# Minibinder design against a Nocardioides immunity protein

The target was a contact-dependent growth inhibition system immunity protein from Nocardioides.

Target sequence: MSRSALSTFVGVYLDEDIFENYANEFEAVDDFAGKNPELASKLPAEILSVLGTHDDEASLEALLQEFGIGIDTDGLTYREWLTQIADRVRAATV

Starting binder sequence: SAEEILDRIAEILVDIYDAWLKRNGGSASDEEKRQVLSTLEEIYRILAPIVERLAAEAEEAAASQ

Folding the sequences together gives this model.
Amino acid sequence: MSRSALSTFVGVYLDEDIFENYANEFEAVDDFAGKNPELASKLPAEILSVLGTHDDEASLEALLQEFGIGIDTDGLTYREWLTQIADRVRAATV
Amino acid sequence: SAEEILDRIAEILVDIYDAWLKRNGGSASDEEKRQVLSTLEEIYRILAPIVERLAAEAEEAAASQ
């Protein structure tokens, strides 16, 4: 179960300083996909595997904190939030 | 390896979802989309330990040669 795309995206792009560079995390997704197309193409599958193997919010939170997430999900559950990230990166890759 | 096999399985499941969206995404509700994706996630959950076990058994057999 490779998680290198998710770990890189969360740790590099979604740190505490994200809003110095992006209006929101979905702009960060677009930039990640543009600069890292091979990793971005793997991200939807990695998110599916995470959602398939982590069935409660506490386990999803712990995983994202392990990867160094520095933002809140703005009222969404982590499952909802990860689904939106996967949808956005899917739209940003061909 | 188990990791490579599971990565391929996840990619296939995403491709199935993408194909389903292409046919149905214009008419499907958000709840229908969530149910389809949830089903694919559960398929991955069921397969993952099986693949890990089979790969471990294959590696053990190869190491004994």

All structures and binding changes here were computed rather than measured, and reflect how a structure prediction model judged each variant's interface.

Round 1. Tyrosine in place of Leu6, in the binder's first helix, was predicted to destabilize the complex greatly. The leucine had only grazed the target's Met1, and with tyrosine the binder could no longer be placed reliably on the target. So light a contact hardly explains the result, although the large, rigid ring may have been difficult to accommodate. The starting design was kept.

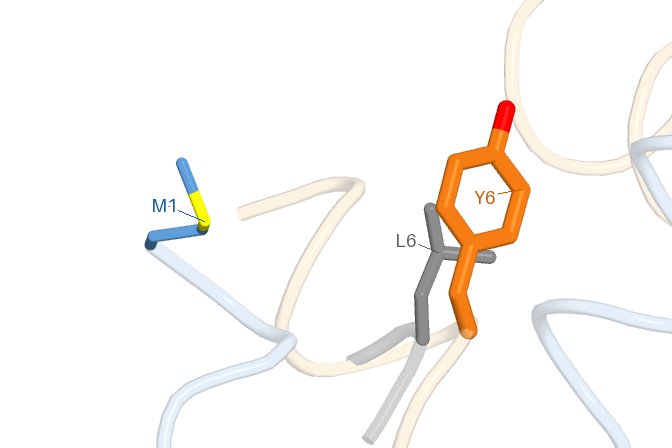
Tyrosine in place of binder Leu6 near target Met1, with the old side chain in gray, the new one in orange and target residues in blue. These views use one predicted model apiece and draw its polar contacts as dashes; the text follows the consensus of the predictions, so the two can differ.

Round 2. Threonine in place of Glu3, together with tyrosine in place of Glu52, left predicted stability about the same. In the first helix, Glu3 had rested against the target's Met1, which the shorter threonine only brushed. In the second helix, Glu52 had no consistent partner, and the tyrosine just reached that same methionine. Either both changes mattered little or they offset each other. Neither was carried forward.

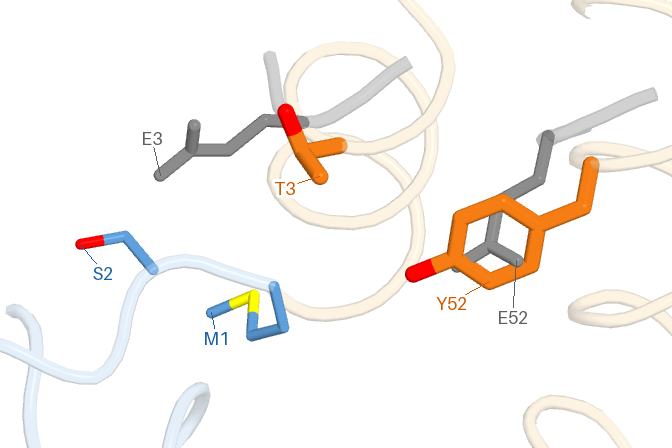
Threonine in place of binder Glu3 and tyrosine in place of Glu52, with target Met1 and Ser2.

Round 3. Glycine in place of Ala10 brought a large predicted loss. The alanine's methyl group, on the binder's first helix, had packed against the target's Ala45, and without it no dependable binding arrangement emerged. Glycine offers no side chain for packing and makes a helix more flexible, so it may have weakened both the contact and the structure supporting it. Ala10 stayed.

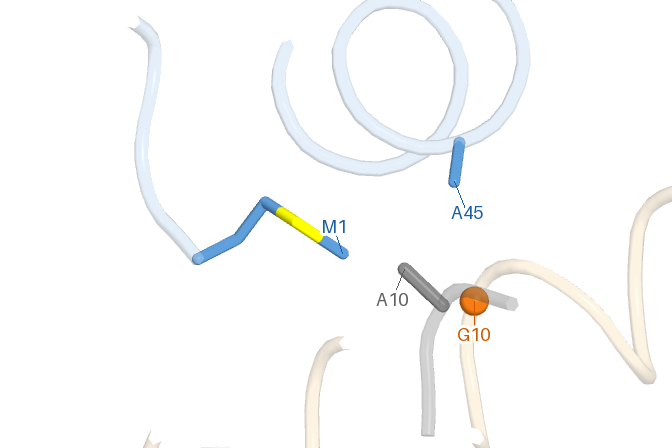
Glycine in place of binder Ala10, with target Met1 and Ala45.

Round 4. With leucine in place of Glu41, the complex was predicted to be far less stable. This glutamate in the binder's second helix had done two jobs, packing against the target's Leu51 and forming a salt bridge with its Arg79. Leucine can supply a nonpolar surface but cannot pair with a positive charge. The missing salt bridge was a plausible contributor, though the variant's position on the target was too uncertain to check this. The replacement was dropped.

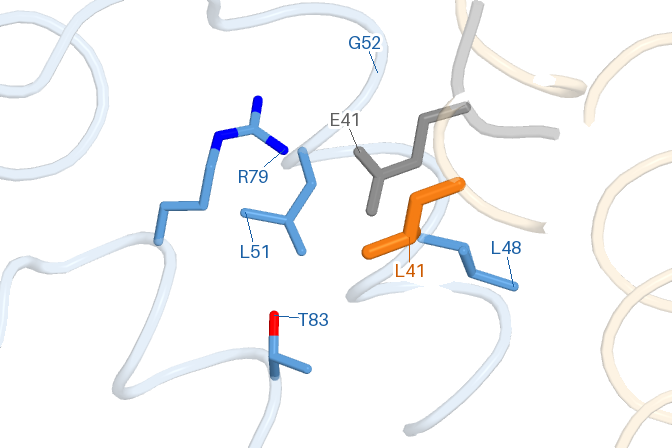
Leucine in place of binder Glu41, with target Leu48, Leu51, Gly52, Arg79 and Thr83.

Round 5. Isoleucine in place of Leu37, also in the second helix, was predicted to destabilize the complex. The leucine had made glancing contact with the target's Leu48 and Thr83, and the isoleucine made similarly faint contact with Leu48 and Arg90. These differences explain little. Isoleucine branches closer to the backbone and is somewhat less suited to a helix, which may have cost something without adding useful packing. The starting design remained the best design so far.

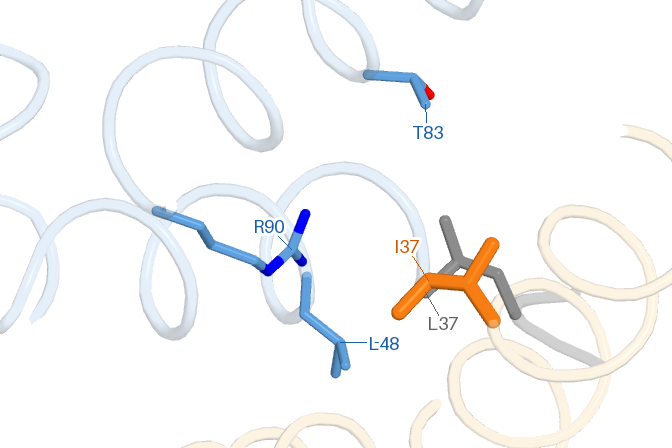
Isoleucine in place of binder Leu37, with target Leu48, Thr83 and Arg90.

Round 6. A large predicted loss followed from methionine in place of Ala10. Where the alanine had sat against the target's Ala45, the longer side chain left the binder without a well-defined position. Two alanines in contact imply that the helices approach closely, so methionine probably needed more room than was available. Removing the side chain and lengthening it had now both been costly, and alanine was retained.

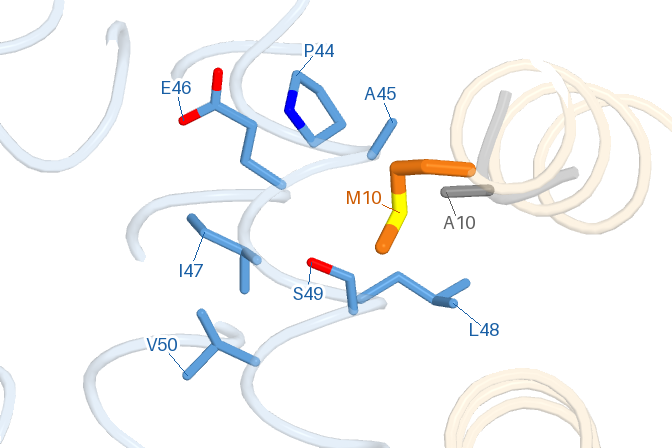
Methionine in place of binder Ala10, laid onto the earlier design's pose, with target residues Pro44 through Val50.

Round 7. Phenylalanine in place of Glu3 and tyrosine in place of Leu13 were together predicted to destabilize the complex severely. Both positions lie in the binder's first helix, where Glu3 had packed against the target's Met1 and Leu13 against its Leu48. The variant gave no trustworthy arrangement to inspect. A tyrosine could have crowded the leucine pair, and phenylalanine removed a charge near the end of the helix, but the loss could not be assigned to either one. Both were discarded.

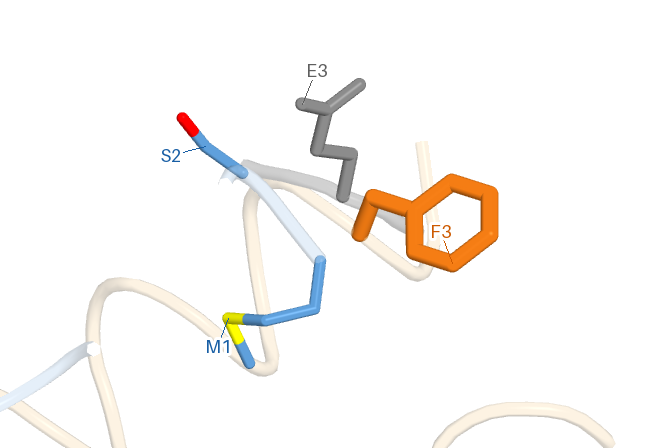
Phenylalanine in place of binder Glu3, with target Met1 and Ser2.

Round 8. Leucine in place of Asp7 made no appreciable difference to predicted stability. The aspartate, in the first helix, had lightly touched the target's Met1 and Ser2, while the leucine lightly touched Ala45 and Glu46 instead. A nonpolar side chain helps mainly when it becomes buried, and this one apparently only traded one marginal contact for another. Asp7 was kept.

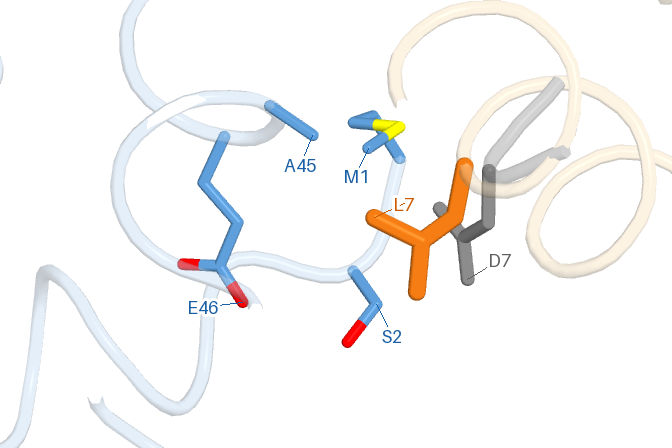
Leucine in place of binder Asp7, with target Met1, Ser2, Ala45 and Glu46.

Round 9. Lysine in place of Leu6, combined with phenylalanine in place of Tyr44, was predicted to stabilize the complex. Tyr44, in the binder's second helix, had packed against the target's Met1, Leu48, Ser49 and Thr53, and the phenylalanine kept all of these but Met1. Lys6 had no lasting target contact, and the binder's Glu3 also stopped packing against Met1, so added contacts did not account for the gain. Removing the tyrosine's hydroxyl may have eased the burial of the ring, or the flexible lysine may have suited an exposed position. This round could not separate the two, and both entered the best design so far.

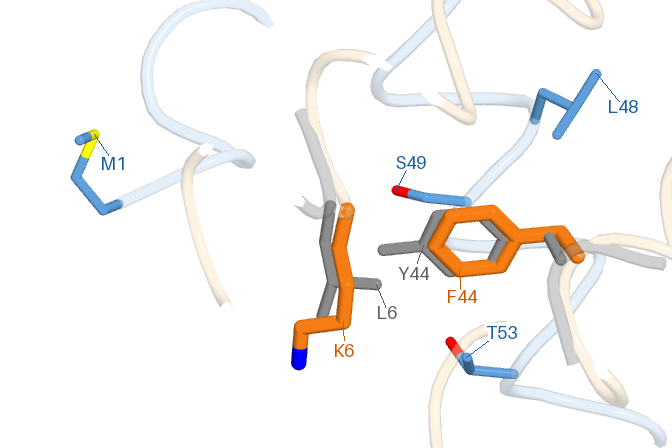
Phenylalanine in place of binder Tyr44 and lysine in place of Leu6, with target Met1, Leu48, Ser49 and Thr53.

Round 10. Glutamine in place of Leu37 gave a predicted gain. The leucine had merely skimmed the target's Leu48 and Thr83, whereas the glutamine formed a hydrogen bond to its Asp87. An amide can donate a hydrogen bond to a carboxylate, which neither leucine nor the isoleucine of round 5 can do. This part of the target therefore seemed better served by a polar partner than by loose nonpolar contact. Gln37 was carried forward.

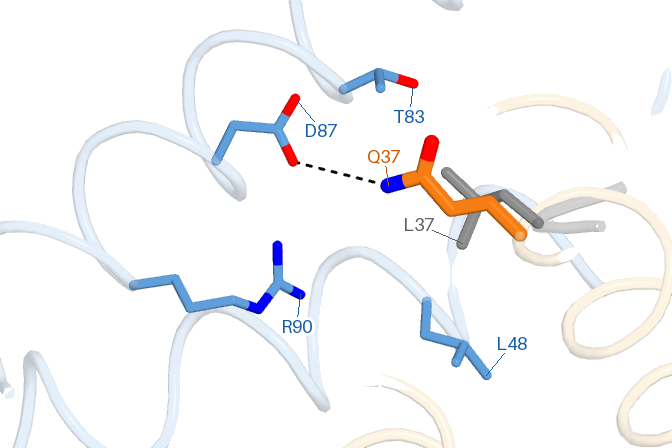
Glutamine in place of binder Leu37, with target Leu48, Thr83, Asp87 and Arg90.

Round 11. Glutamate in place of Pro49 was predicted to make the complex more stable. Neither residue made regular contact with the target, so any benefit was presumably indirect. Position 49 lies within the binder's second helix, where proline lacks a backbone hydrogen bond donor and tends to introduce a bend. Glutamate fits helices well and may have steadied the segment carrying the binder's Glu41 and Phe44. Glu49 joined Lys6, Gln37 and Phe44 in the best design so far.

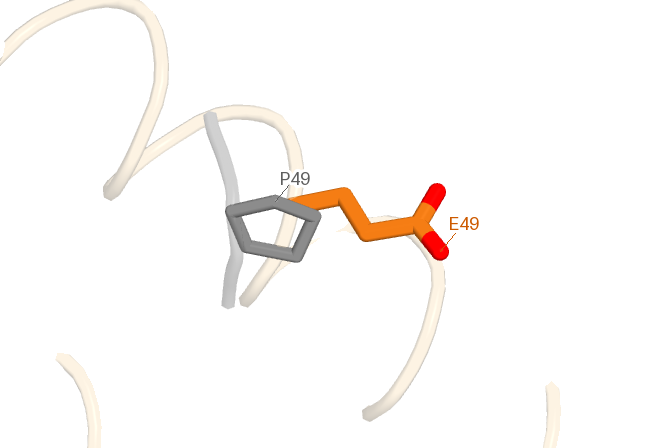
Glutamate in place of binder Pro49, with no target residue close enough to be drawn.

Round 12. Histidine in place of Ala10 was predicted to destabilize the complex sharply. As with glycine and methionine, a binder that had packed against the target's Ala45 no longer settled into a clear position. The bulky, polar ring was probably a poor match for such a close nonpolar contact. Taken together, the three replacements suggested a space that suited a methyl group and little else. Ala10 again stayed.

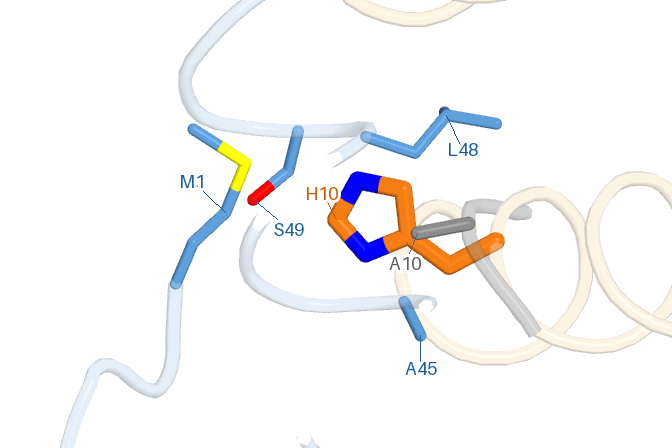
Histidine in place of binder Ala10, laid onto the earlier design's pose, with target Met1, Ala45, Leu48 and Ser49.

Round 13. Predicted stability was essentially unchanged by aspartate in place of Glu3. In the best design so far, Glu3 formed a hydrogen bond to the backbone of the target's Met1. The aspartate kept that bond and also packed against the methionine. Both side chains end in a carboxylate, and the shorter one apparently reached well enough to do the same job. Glu3 was left as it was.

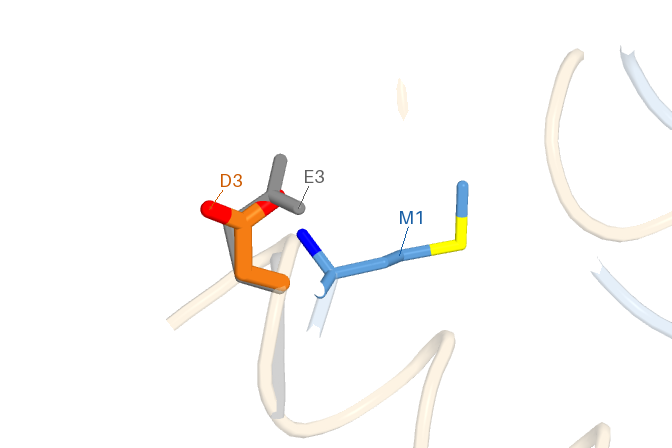
Aspartate in place of binder Glu3, with target Met1.

Round 14. Lysine in place of Arg45, in the second helix, produced neither a predicted gain nor a predicted loss. By this stage the arginine only grazed the target's Gly52, while the lysine formed a salt bridge with its Asp55. Charge pairs at an exposed edge compete with water and restrict a flexible side chain, which may be why the new contact brought no benefit. The replacement was not adopted.

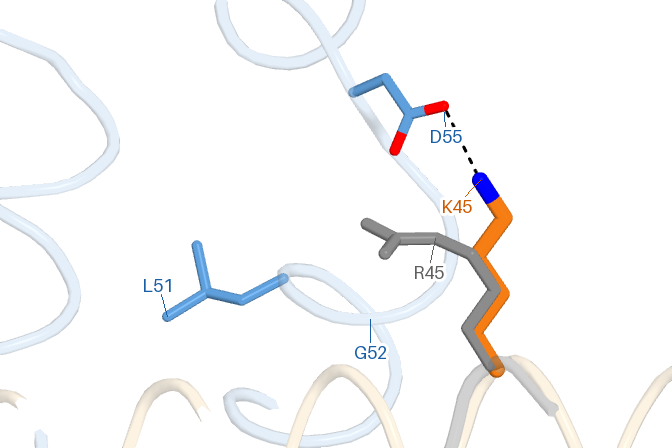
Lysine in place of binder Arg45, with target Leu51, Gly52 and Asp55.

Round 15. Tryptophan in place of Phe44 resulted in a predicted loss. In the best design so far, the phenylalanine lay against the target's Met1, Leu48, Ser49, Gly52 and Thr53. Tryptophan kept the other contacts but lost Leu48, the residue that the binder's Leu13 and Val14 also packed against. The larger double ring probably could not sit as snugly against this stretch of target helix. Phe44 was retained.

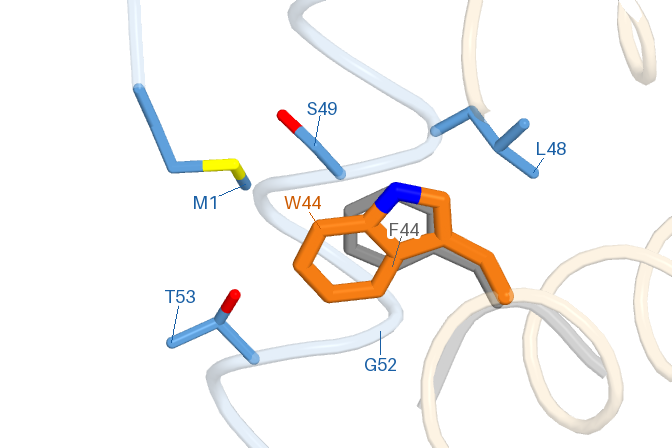
Tryptophan in place of binder Phe44, with target Met1, Leu48, Ser49, Gly52 and Thr53.

Round 16. With arginine in place of Glu3, a large loss was predicted. The arginine still packed against the target's Met1, but the hydrogen bond to that residue's backbone disappeared. Since threonine had been tolerated in round 2, albeit in an earlier design and alongside another replacement, the missing carboxylate may not have been the whole cause. A positive charge could be unfavorable both near the target's amino terminus and at the start of the binder's own helix. Glu3 stayed.

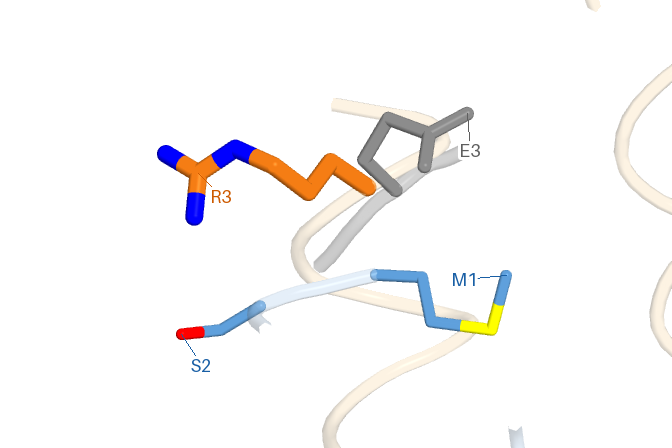
Arginine in place of binder Glu3, with target Met1 and Ser2.

Round 17. Tyrosine in place of Phe44, which restored the starting residue, was predicted to destabilize the complex. The tyrosine packed against the target's Leu48, Ser49 and Thr53 but lost Met1 and Gly52, and the binder's Lys6 lost the contact it had by then made with Met1. The rings differ only by a hydroxyl, which may have shifted the fit or been costly to bury. This single replacement suggested that phenylalanine had contributed to the gain in round 9, while leaving the role of Lys6 open. Phe44 was kept.

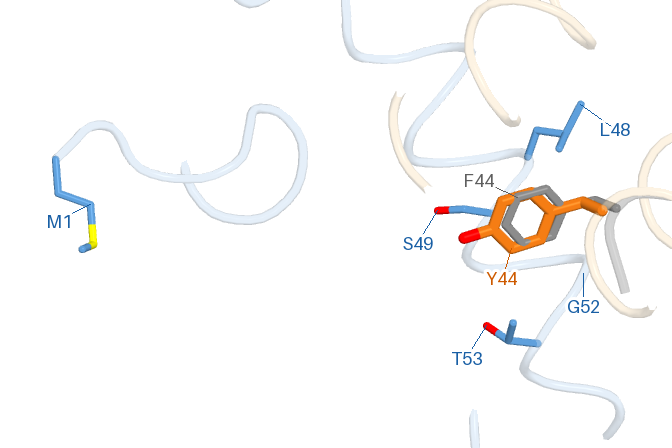
Tyrosine in place of binder Phe44, with target Met1, Leu48, Ser49, Gly52 and Thr53.

Round 18. Glutamate in place of Val14, together with leucine in place of Glu41, gave a predicted loss. Val14, in the first helix, had packed against the target's Pro44, Ala45 and Leu48. The glutamate kept the first two and formed a salt bridge with Arg90, while the binder's Asp18 lost its own bridge to that arginine. Leu41 packed against the target's Leu48 and Leu51 but gave up the bridge to Arg79. Elsewhere, the binder's Arg45 gained a hydrogen bond to the backbone of Leu51, and Phe44 lost Met1 and Leu48. The new contacts apparently did not make up for the lost ones, though neither replacement could be singled out. The contacts also did not explain why this loss was smaller than with Leu41 alone in the earlier design of round 4. Neither replacement was kept.

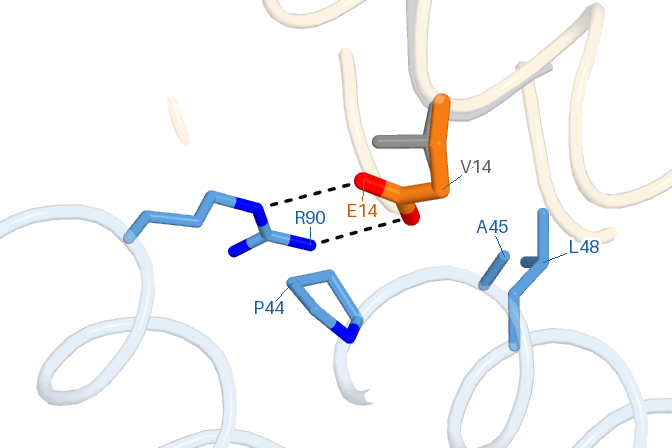
Glutamate in place of binder Val14, with target Pro44, Ala45, Leu48 and Arg90.

The best design overall was the one reached in round 11, with lysine in place of Leu6, glutamine in place of Leu37, phenylalanine in place of Tyr44 and glutamate in place of Pro49. It was predicted to form a much more stable complex than the starting design, and its interface was modelled with confidence.

Final binder sequence: SAEEIKDRIAEILVDIYDAWLKRNGGSASDEEKRQVQSTLEEIFRILAEIVERLAAEAEEAAASQ

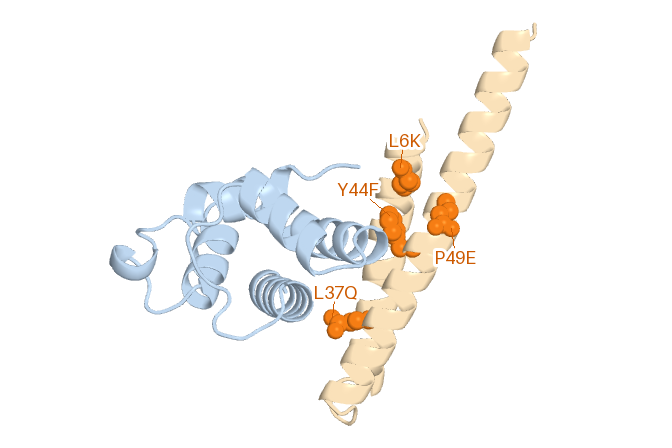
The whole final complex, with the target in pale blue, the binder in pale orange and the side chains that differ from the start as orange spheres.

Against this target, the predictions favored a closely fitted nonpolar center. The binder's Ala10 met the target's Ala45, Leu13 met Leu48, and Val14 covered Pro44, Ala45 and Leu48. Position 10 needed a very small side chain, with alanine strongly preferred to glycine, methionine and histidine. Position 44, lying across the target's Met1, Leu48, Ser49, Gly52 and Thr53, did better with phenylalanine than with tyrosine or tryptophan. Leu13 and Val14 were replaced only in combinations, so the case for keeping them was less direct.

Around that center, the predictions favored polar partners for the target's charges: glutamine at binder position 37 for Asp87, and glutamate at position 41 for Arg79. The binder's Asp18 paired with the target's Arg90 and Tyr17 packed against it, although neither was varied. Near the target's Met1 and Ser2, where Lys6 and Asp7 also made contact in the final design, either acidic residue suited position 3. Away from the interface, the helix-friendly glutamate was preferred to proline at position 49. The predictions argued against arginine at position 3, tyrosine at position 6, nonpolar side chains at positions 37 and 41, and added bulk at positions 10 and 44.